# Variants of a minibinder against an AcrR family regulator

The target was a DNA-binding transcriptional regulator of the AcrR family.

Target sequence: MARPTVYDSELRQRLIETTANLMAEQGPSRVALRDVAAAANTSTTAVYSLFGGKSQLLTAVVDDAFRSFGDSQRAASPGGLAALGKAYRQWALEHPAFYTLMFGSTAAQIPCEPSPDASSNAIQPLYEAVAKALAAAGSEESVPLVAATIWGQVHGLVSLELADVPGTDWAAAYETALRAIERTYPV

Starting binder sequence: SNVQSASLRLVLRLIRKIIAGENPVQAMLDYLNEFIAFLEASTEPGAYEQAQEFKKVRAKVSKYIGVELSKAEVIALLEDIFDVLEKYDQ

Here is the predicted structure of the unmutated complex.
């Protein structure tokens, strides 16, 4: 078996994504490395070779999720709150397992934390956009409280959409919420 | 933790020895002997219990001294080692 090389980056990423899916479906404590390896069409030995153990794999999953989310938010940040909100929903729909692990009911059950850099990069674009909008309005409202209000709205709508709750066009509801946010906090 | 750091170092060394074609029974016994000794010297919670489980695996692997194992048999013994590692990896 070859040592880790450039080709191992694809296997490493597949293992991270497979593990995220199993964590979201079964809960982090019920994820077995044999199941991860089987689902990723590889061996338990390869998992140990790439990560060194279960806790290192789970840490890599959490860290990758926060970095991926933060990268999406940072790319959207030039467009302000509206662009951040659109990127938020798009990312969650593209990465529902990561989204559930980061923000869902099982998030507190994960036995590891993202790196400080990944965590900071995830939330910073929203805080900066809120701060800019409040400054432009001459408002002295609390940046963290306004950010929490915005996050609560988009999180709630995306969670309902991912749960496929019947009776509402969730995409249209999300756009309605974004328009309201833009009217309240114009940049 | 010291146990987690030692576990990572030792398991990677075991895997490298097997991939390099070293005798798999001897590579596993060297790993088990070293990690059991480390665990017995540790005061970290769970180290004693983990050492006892590895001693059971060592007893099983020791039955194959001088026996040429198939690839499937080597993998099965590695899975026994990995099962203990996973049980105590929190």
């Amino acid at each position: 078996m070859a040592r880790p090389t450039v080709y191992d980056s694809e296997l490493r990423q597949r293992l991270i994504e497979t593990t995220a899916n199993l964590m979201a479906e079964q809960g982090p404590s019920r994820v077995a490395l044999r199941d991860v390896a089987a689902a990723a069409n590889t061996s338990t030995t390869a998992v140990y070779s790439l990560f060194g153990g279960k806790s290192q794999l789970l840490t890599a999953v959490v860290d990758d999720a926060f970095r991926s989310f933060g990268d999406s938010q940072r790319a959207a940040s030039p467009g302000g709150l509206a662009a951040l909100g659109k990127a938020y929903r798009q990312w969650a729909l593209e990465h529902p397992a990561f989204y559930t692990l980061m923000f869902g009911s099982t998030a507190a059950q994960i036995p590891c934390e993202p790196s400080p850099d990944a965590s900071s990069n995830a939330i910073q674009p929203l805080y900066e956009a809120v701060a800019k909008a409040l400054a432009a309005a001459g408002s002295e409202e609390s940046v963290p409280l306004v950010a929490a209000t915005i996050w609560g709205q988009v999180h709630g709508l995306v969670s309902l959409e991912l749960a496929d709750v019947p009776g509402t066009d969730w995409a249209a509801a999300y756009e309605t919420a974004l328009r309201a946010i833009e009217r309240t906090y114009p940049v | 933790s010291n146990v987690q750091s030692a576990s990572l170092r030792l398991v990677l060394r075991l895997i490298r020895k097997i991939i390099a074609g070293e005798n798999p029974v001897q590579a596993m016994l060297d790993y088990l002997n070293e990690f059991i000794a480390f665990l017995e010297a540790s005061t970290e919670p769970g180290a004693y219990e983990q050492a006892q489980e590895f001693k059971k695996v060592r007893a099983k692997v020791s039955k194959y001294i001088g026996v040429e194992l198939s690839k499937a048999e080597v993998i099965a013994l590695l899975e026994d080692i990995f099962d203990v590692l996973e049980k105590y990896d929190q």

All structures and binding effects here are model predictions, and experiments might show otherwise.

## Facing the target's Thr45 and Ser49

Trial 1 made the mutation Ile75→Glu in binder helix 4 and was far superior to the starting design by the score. Isoleucine had no stable target contact, whereas glutamate hydrogen-bonded to target Thr45. Elsewhere, binder Asp89 stopped packing against target Lys54. A polar residue may suit this spot better than a hydrophobic one, with or without that particular bond. The variant became the baseline.

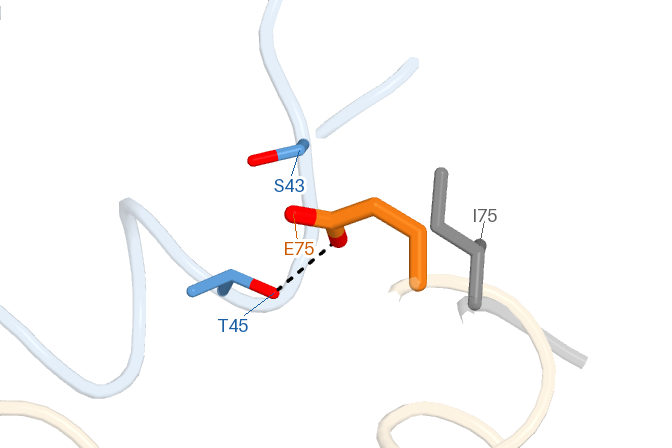
Ile75→Glu, with the old side chain in gray, the new one in orange, and target Ser43 and Thr45 in blue. Only one of the repeated predictions is pictured each time, with dashes for its possible hydrogen bonds; the text follows the consensus of the predictions, so the two can differ.

In trial 2, Leu12→Gln in helix 1 proved superior by the score. Leucine had only grazed target Tyr48, Ser49 and Gly52. Glutamine hydrogen-bonded to the backbone of Tyr48 and Ser49 and rested against Gly52, so its amide probably satisfied backbone groups that a hydrocarbon could not. Gln12 joined Glu75 in the baseline.

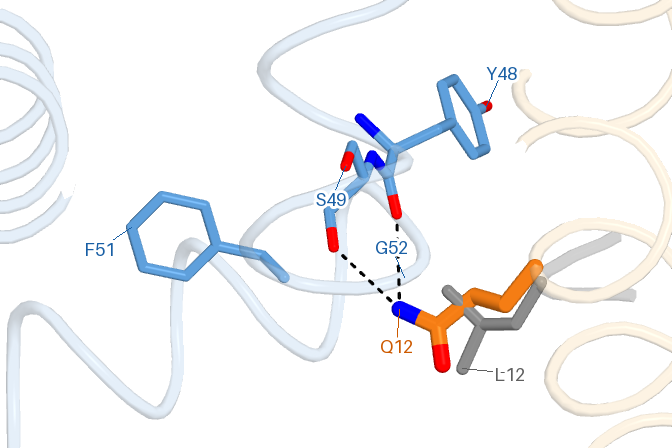
Leu12→Gln beside target Tyr48, Ser49 and Gly52.

## Around the target's Arg34 and Lys54

Trial 3, Glu79→Asn in helix 4, left the score about level. Glutamate had formed a salt bridge with target Arg34 and had both hydrogen-bonded to and packed against target Thr44. The shorter, neutral asparagine merely brushed Thr44, suggesting that those contacts added little. The baseline kept Glu79.

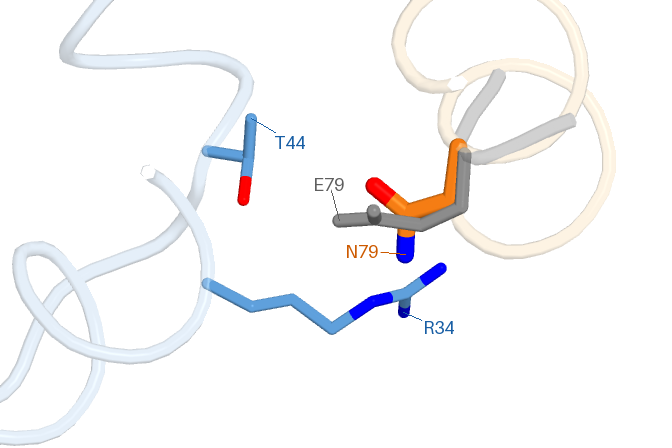
Glu79→Asn near target Arg34 and Thr44.

Glu86→Phe, further along helix 4, made trial 4 far inferior by the score and was dropped. Glutamate had hydrogen-bonded to the backbone of target Leu33 and formed a salt bridge with target Lys54. Phenylalanine lost both interactions, although it lay against target Val31, Ala32, Leu33, Tyr48 and Lys54, and its backbone bonded to Tyr48. Binder Gln12 and Ile15 also lost contacts. Broader packing apparently could not replace well-matched polar partners.

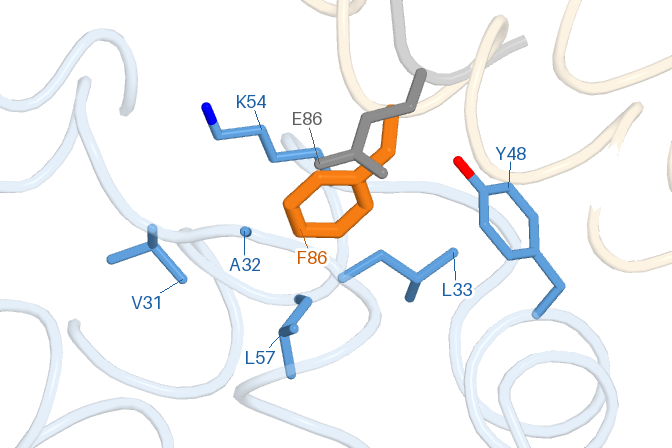
Glu86→Phe among target Val31, Ala32, Leu33, Tyr48 and Lys54.

Trial 5 introduced Asp89→Asn in the binder's C-terminal loop; it was inferior by the score and was not kept. Aspartate had nestled against target Lys54 and Ser55, hydrogen-bonding to both backbones and to the serine side chain. Asparagine, though similar in size, hardly reached Ser55. The site likely preferred a carboxylate, whose charged oxygens are good acceptors for backbone NH groups.

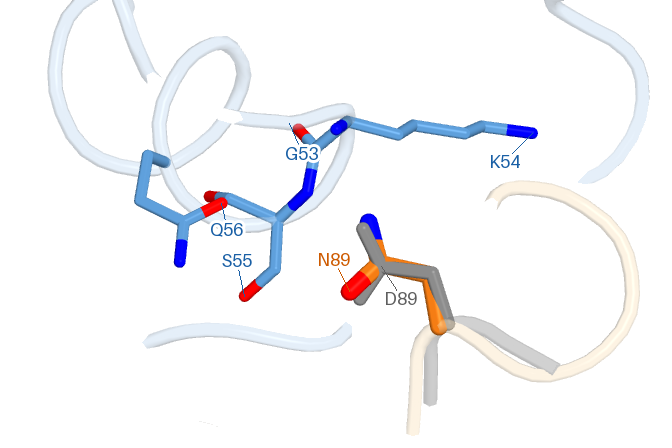
Asp89→Asn next to target Lys54 and Ser55.

## Along the target's stretch from Thr44 to Ser55

By the score, Ile15→Pro in helix 1 was inferior in trial 6, so Ile15 stayed. Proline still touched target Thr45, Tyr48 and Ser49, and binder Val11 and Arg16 gained contacts. However, binder Gln12 lost its bonds to the target backbone, and binder Glu86 lost its salt bridge. Proline lacks the NH that supports a helix and may have distorted this one.

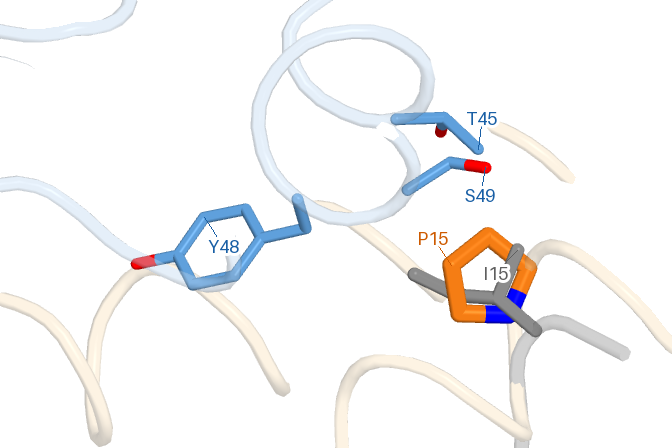
Ile15→Pro facing target Thr45, Tyr48 and Ser49.

Trial 7 tested the loop mutation Asp89→Ser, which came out inferior by the score. The hydrogen bonds to target Lys54 and Ser55 gave way to a faint contact with Lys54. As with asparagine, a neutral polar group seemed a poor substitute for the carboxylate, and Asp89 remained.

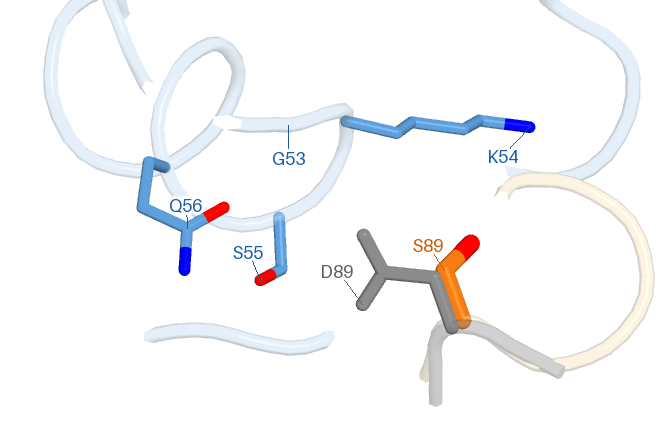
Asp89→Ser next to target Lys54 and Ser55.

Phe82→Tyr in helix 4 scored on a par with the baseline in trial 8. Both rings packed against target Thr44, Thr45 and Tyr48. Tyrosine hydrogen-bonded to Thr45, while the bond from this position's backbone to Tyr48 disappeared. The shared ring probably mattered more than either bond, and Phe82 was retained.

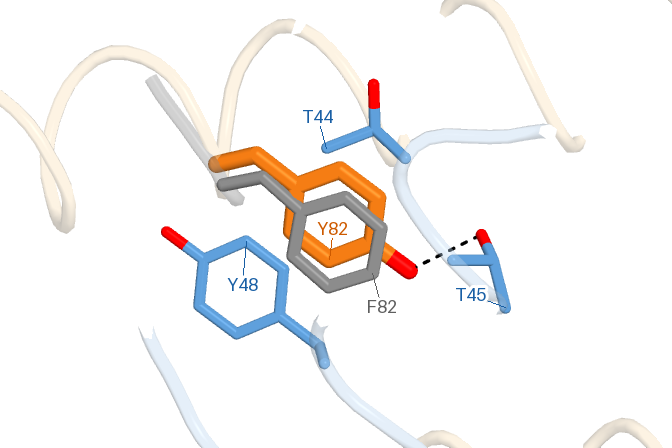
Phe82→Tyr with target Thr44, Thr45 and Tyr48.

Trial 9 shortened a helix 1 side chain with Gln12→Asn, and the result was inferior by the score. Asparagine only skimmed target Tyr48, giving up the bonds to the backbone of target Tyr48 and Ser49 and the packing against target Gly52. The amide seemed to need glutamine's extra methylene to reach its partners. Gln12 stayed.

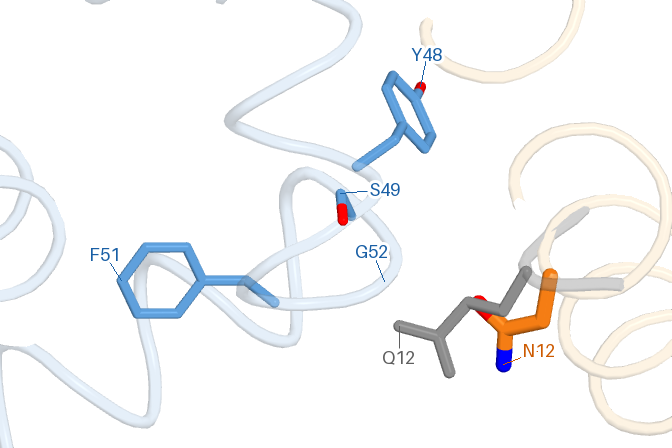
Gln12→Asn beside target Tyr48, Ser49 and Gly52.

With Phe82→Ile in helix 4, trial 10 was far inferior by the score and was set aside. No reliable binding arrangement was predicted, so the new contacts could not be read. A shorter, branched side chain presumably could not cover target Thr44, Thr45 and Tyr48 as the flat ring had.

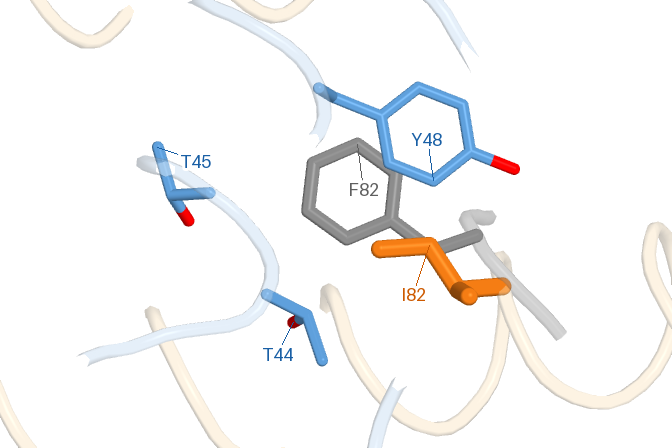
Phe82→Ile with target Thr44, Thr45 and Tyr48.

Trial 11, Glu75→Gln in helix 4, made little difference to the score and was not adopted. In the current baseline, Glu75 no longer held a stable target contact, while glutamine hydrogen-bonded to target Thr44 and Thr45. Neither the negative charge nor these bonds appeared decisive.

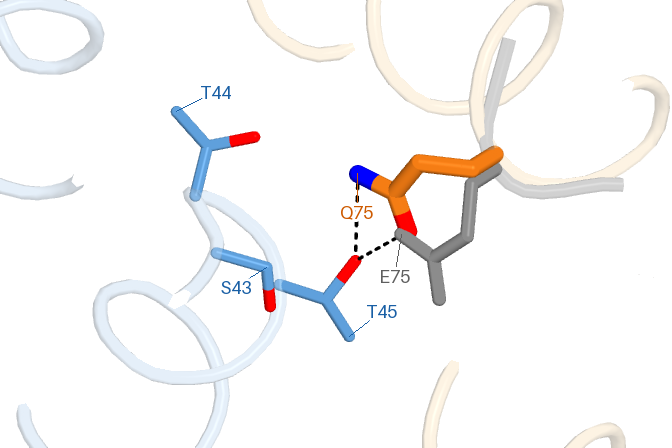
Glu75→Gln near target Ser43, Thr44 and Thr45.

In trial 12, Phe82→Gly was far inferior by the score and was discarded. Glycine removed the ring that had lain against target Thr44, Thr45 and Tyr48, and the binder could no longer be placed with confidence. Lost packing was the likely cause, perhaps compounded by a more flexible helix 4.

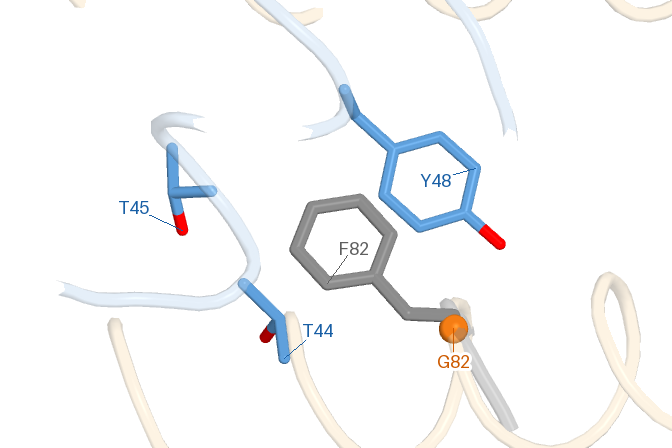
Phe82→Gly, with the variant overlaid on the earlier design's pose, beside target Thr44, Thr45 and Tyr48.

The score was essentially unchanged by Glu75→Asp in trial 13, and the baseline stood. Neither acid made a lasting target contact from helix 4. With glutamate, glutamine and aspartate all comparable, the gain in trial 1 may have come from replacing isoleucine with something polar; contacts alone did not explain it.

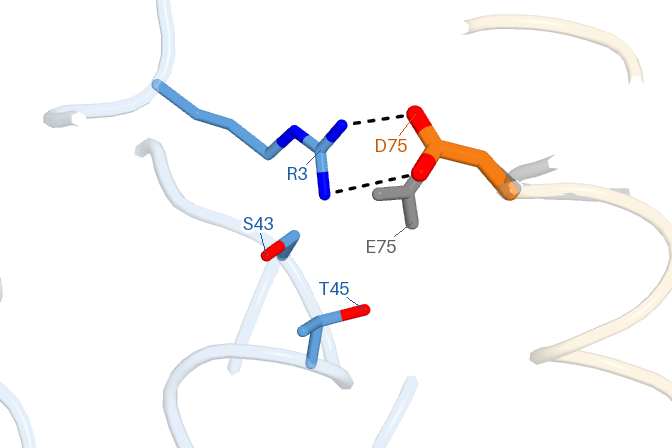
Glu75→Asp with target Arg3, Ser43 and Thr45.

Trial 14 placed Ile15→Asn in helix 1 and was far inferior by the score. Asparagine still met target Thr45 and Ser49 but lost target Tyr48, and the binder shifted. Binder Leu8 and Gln12 traded their packing against target Gly52 for Ser49. Gln12 also lost its bond to Tyr48, while the backbone of binder Glu86 gained one. Hydrophobic bulk at position 15, which proline had partly preserved, probably held the helix in place. Ile15 was kept.

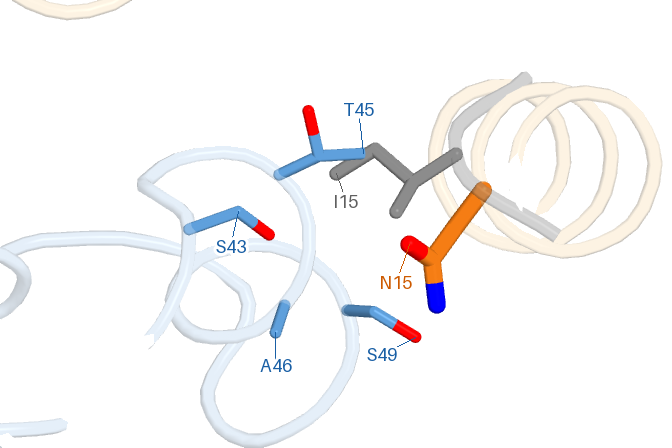
Ile15→Asn, with the old binder overlaid on the new pose, near target Thr45, Ala46 and Ser49.

## The flanks at the target's Arg34 and Gly52

Glu79→Asp in helix 4 roughly matched the baseline's score in trial 15 and was not carried forward. Aspartate preserved the salt bridge with target Arg34 but lost the hydrogen bond and packing with target Thr44, which again looked dispensable for this position.

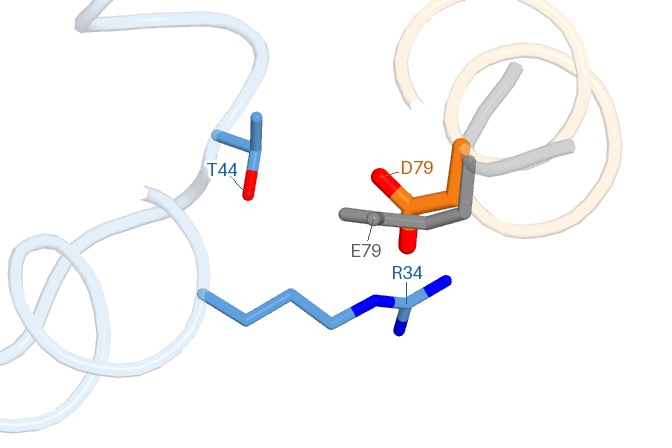
Glu79→Asp near target Arg34 and Thr44.

Trial 16 made the helix 1 mutation Leu8→Val, which was superior by the score. Leucine had rested against target Gly52; valine kept that contact and added target Gln56. Because glycine has no side chain, a compact hydrophobic residue may have fitted more snugly against the backbone there. Val8 entered the baseline.

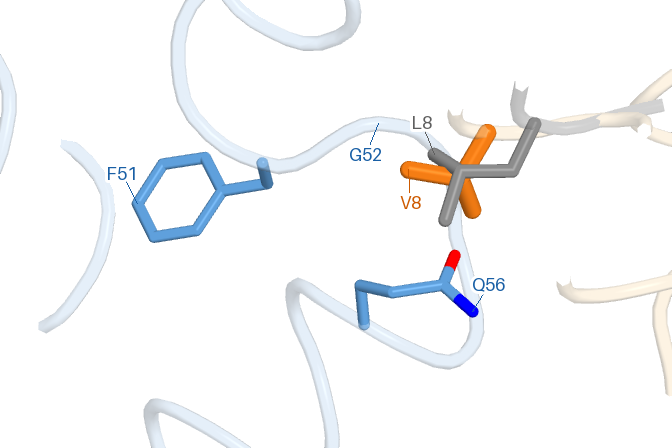
Leu8→Val beside target Phe51, Gly52 and Gln56.

Trial 17 applied Glu79→Asn to the baseline containing Val8, and the two were about equal by the score. Here glutamate was only in marginal contact with target Arg34 and Thr44, and asparagine with Thr44 alone, so there seemed little to lose. Glu79 remained.

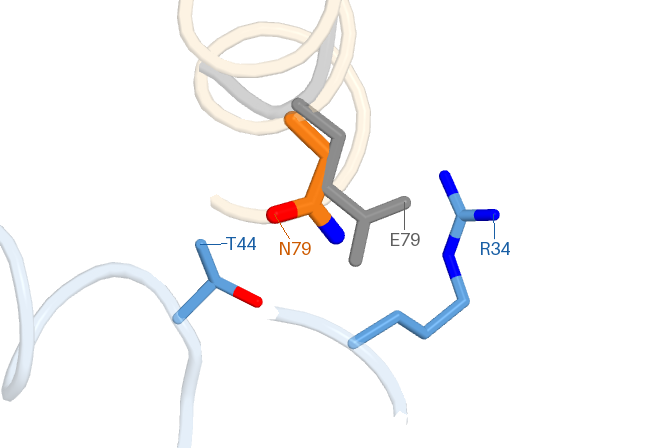
Glu79→Asn in the Val8 binder, near target Arg34 and Thr44.

## The interface as a whole

The best design carried Leu8→Val, Leu12→Gln and Ile75→Glu. It was far superior to the start by the score, and its interface was predicted with confidence.

Final binder sequence: SNVQSASVRLVQRLIRKIIAGENPVQAMLDYLNEFIAFLEASTEPGAYEQAQEFKKVRAKVSKYIGVELSKAEVEALLEDIFDVLEKYDQ

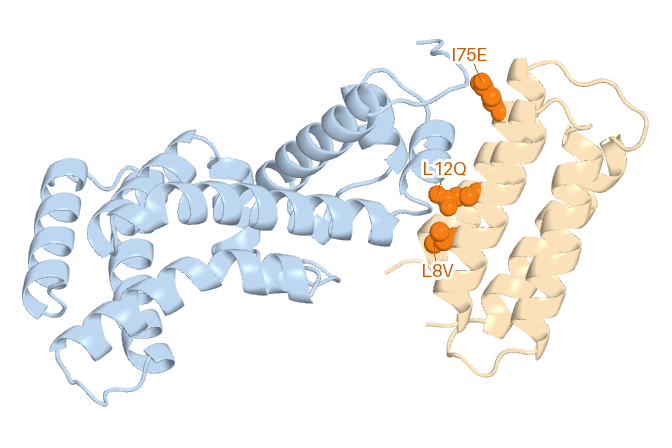
The final complex, with the target in pale blue, the binder in pale orange, and side chains that differ from the start as orange spheres.

The predictions favored a hydrophobic core around target Tyr48, formed by binder Val11, Ile15, Phe82 and Leu85, though positions 11 and 85 were never varied. Position 82 needed an aromatic ring, either phenylalanine or tyrosine, and position 15 did best with isoleucine. Nearby, compact Val8 was preferred to leucine against target Gly52.

Around that core, they favored polar side chains able to reach the target's backbone: binder Gln12 at target Tyr48 and Ser49, binder Glu86 at target Leu33 with a salt bridge to Lys54, and binder Asp89 at target Lys54 and Ser55. Binder position 75 accepted every polar residue tried, and position 79 tolerated a shorter or neutral one.

For predicted binding, the choices to avoid in the binder were isoleucine or glycine at 82, proline or asparagine at 15, leucine or asparagine at 12, phenylalanine at 86, asparagine or serine at 89, and isoleucine at 75.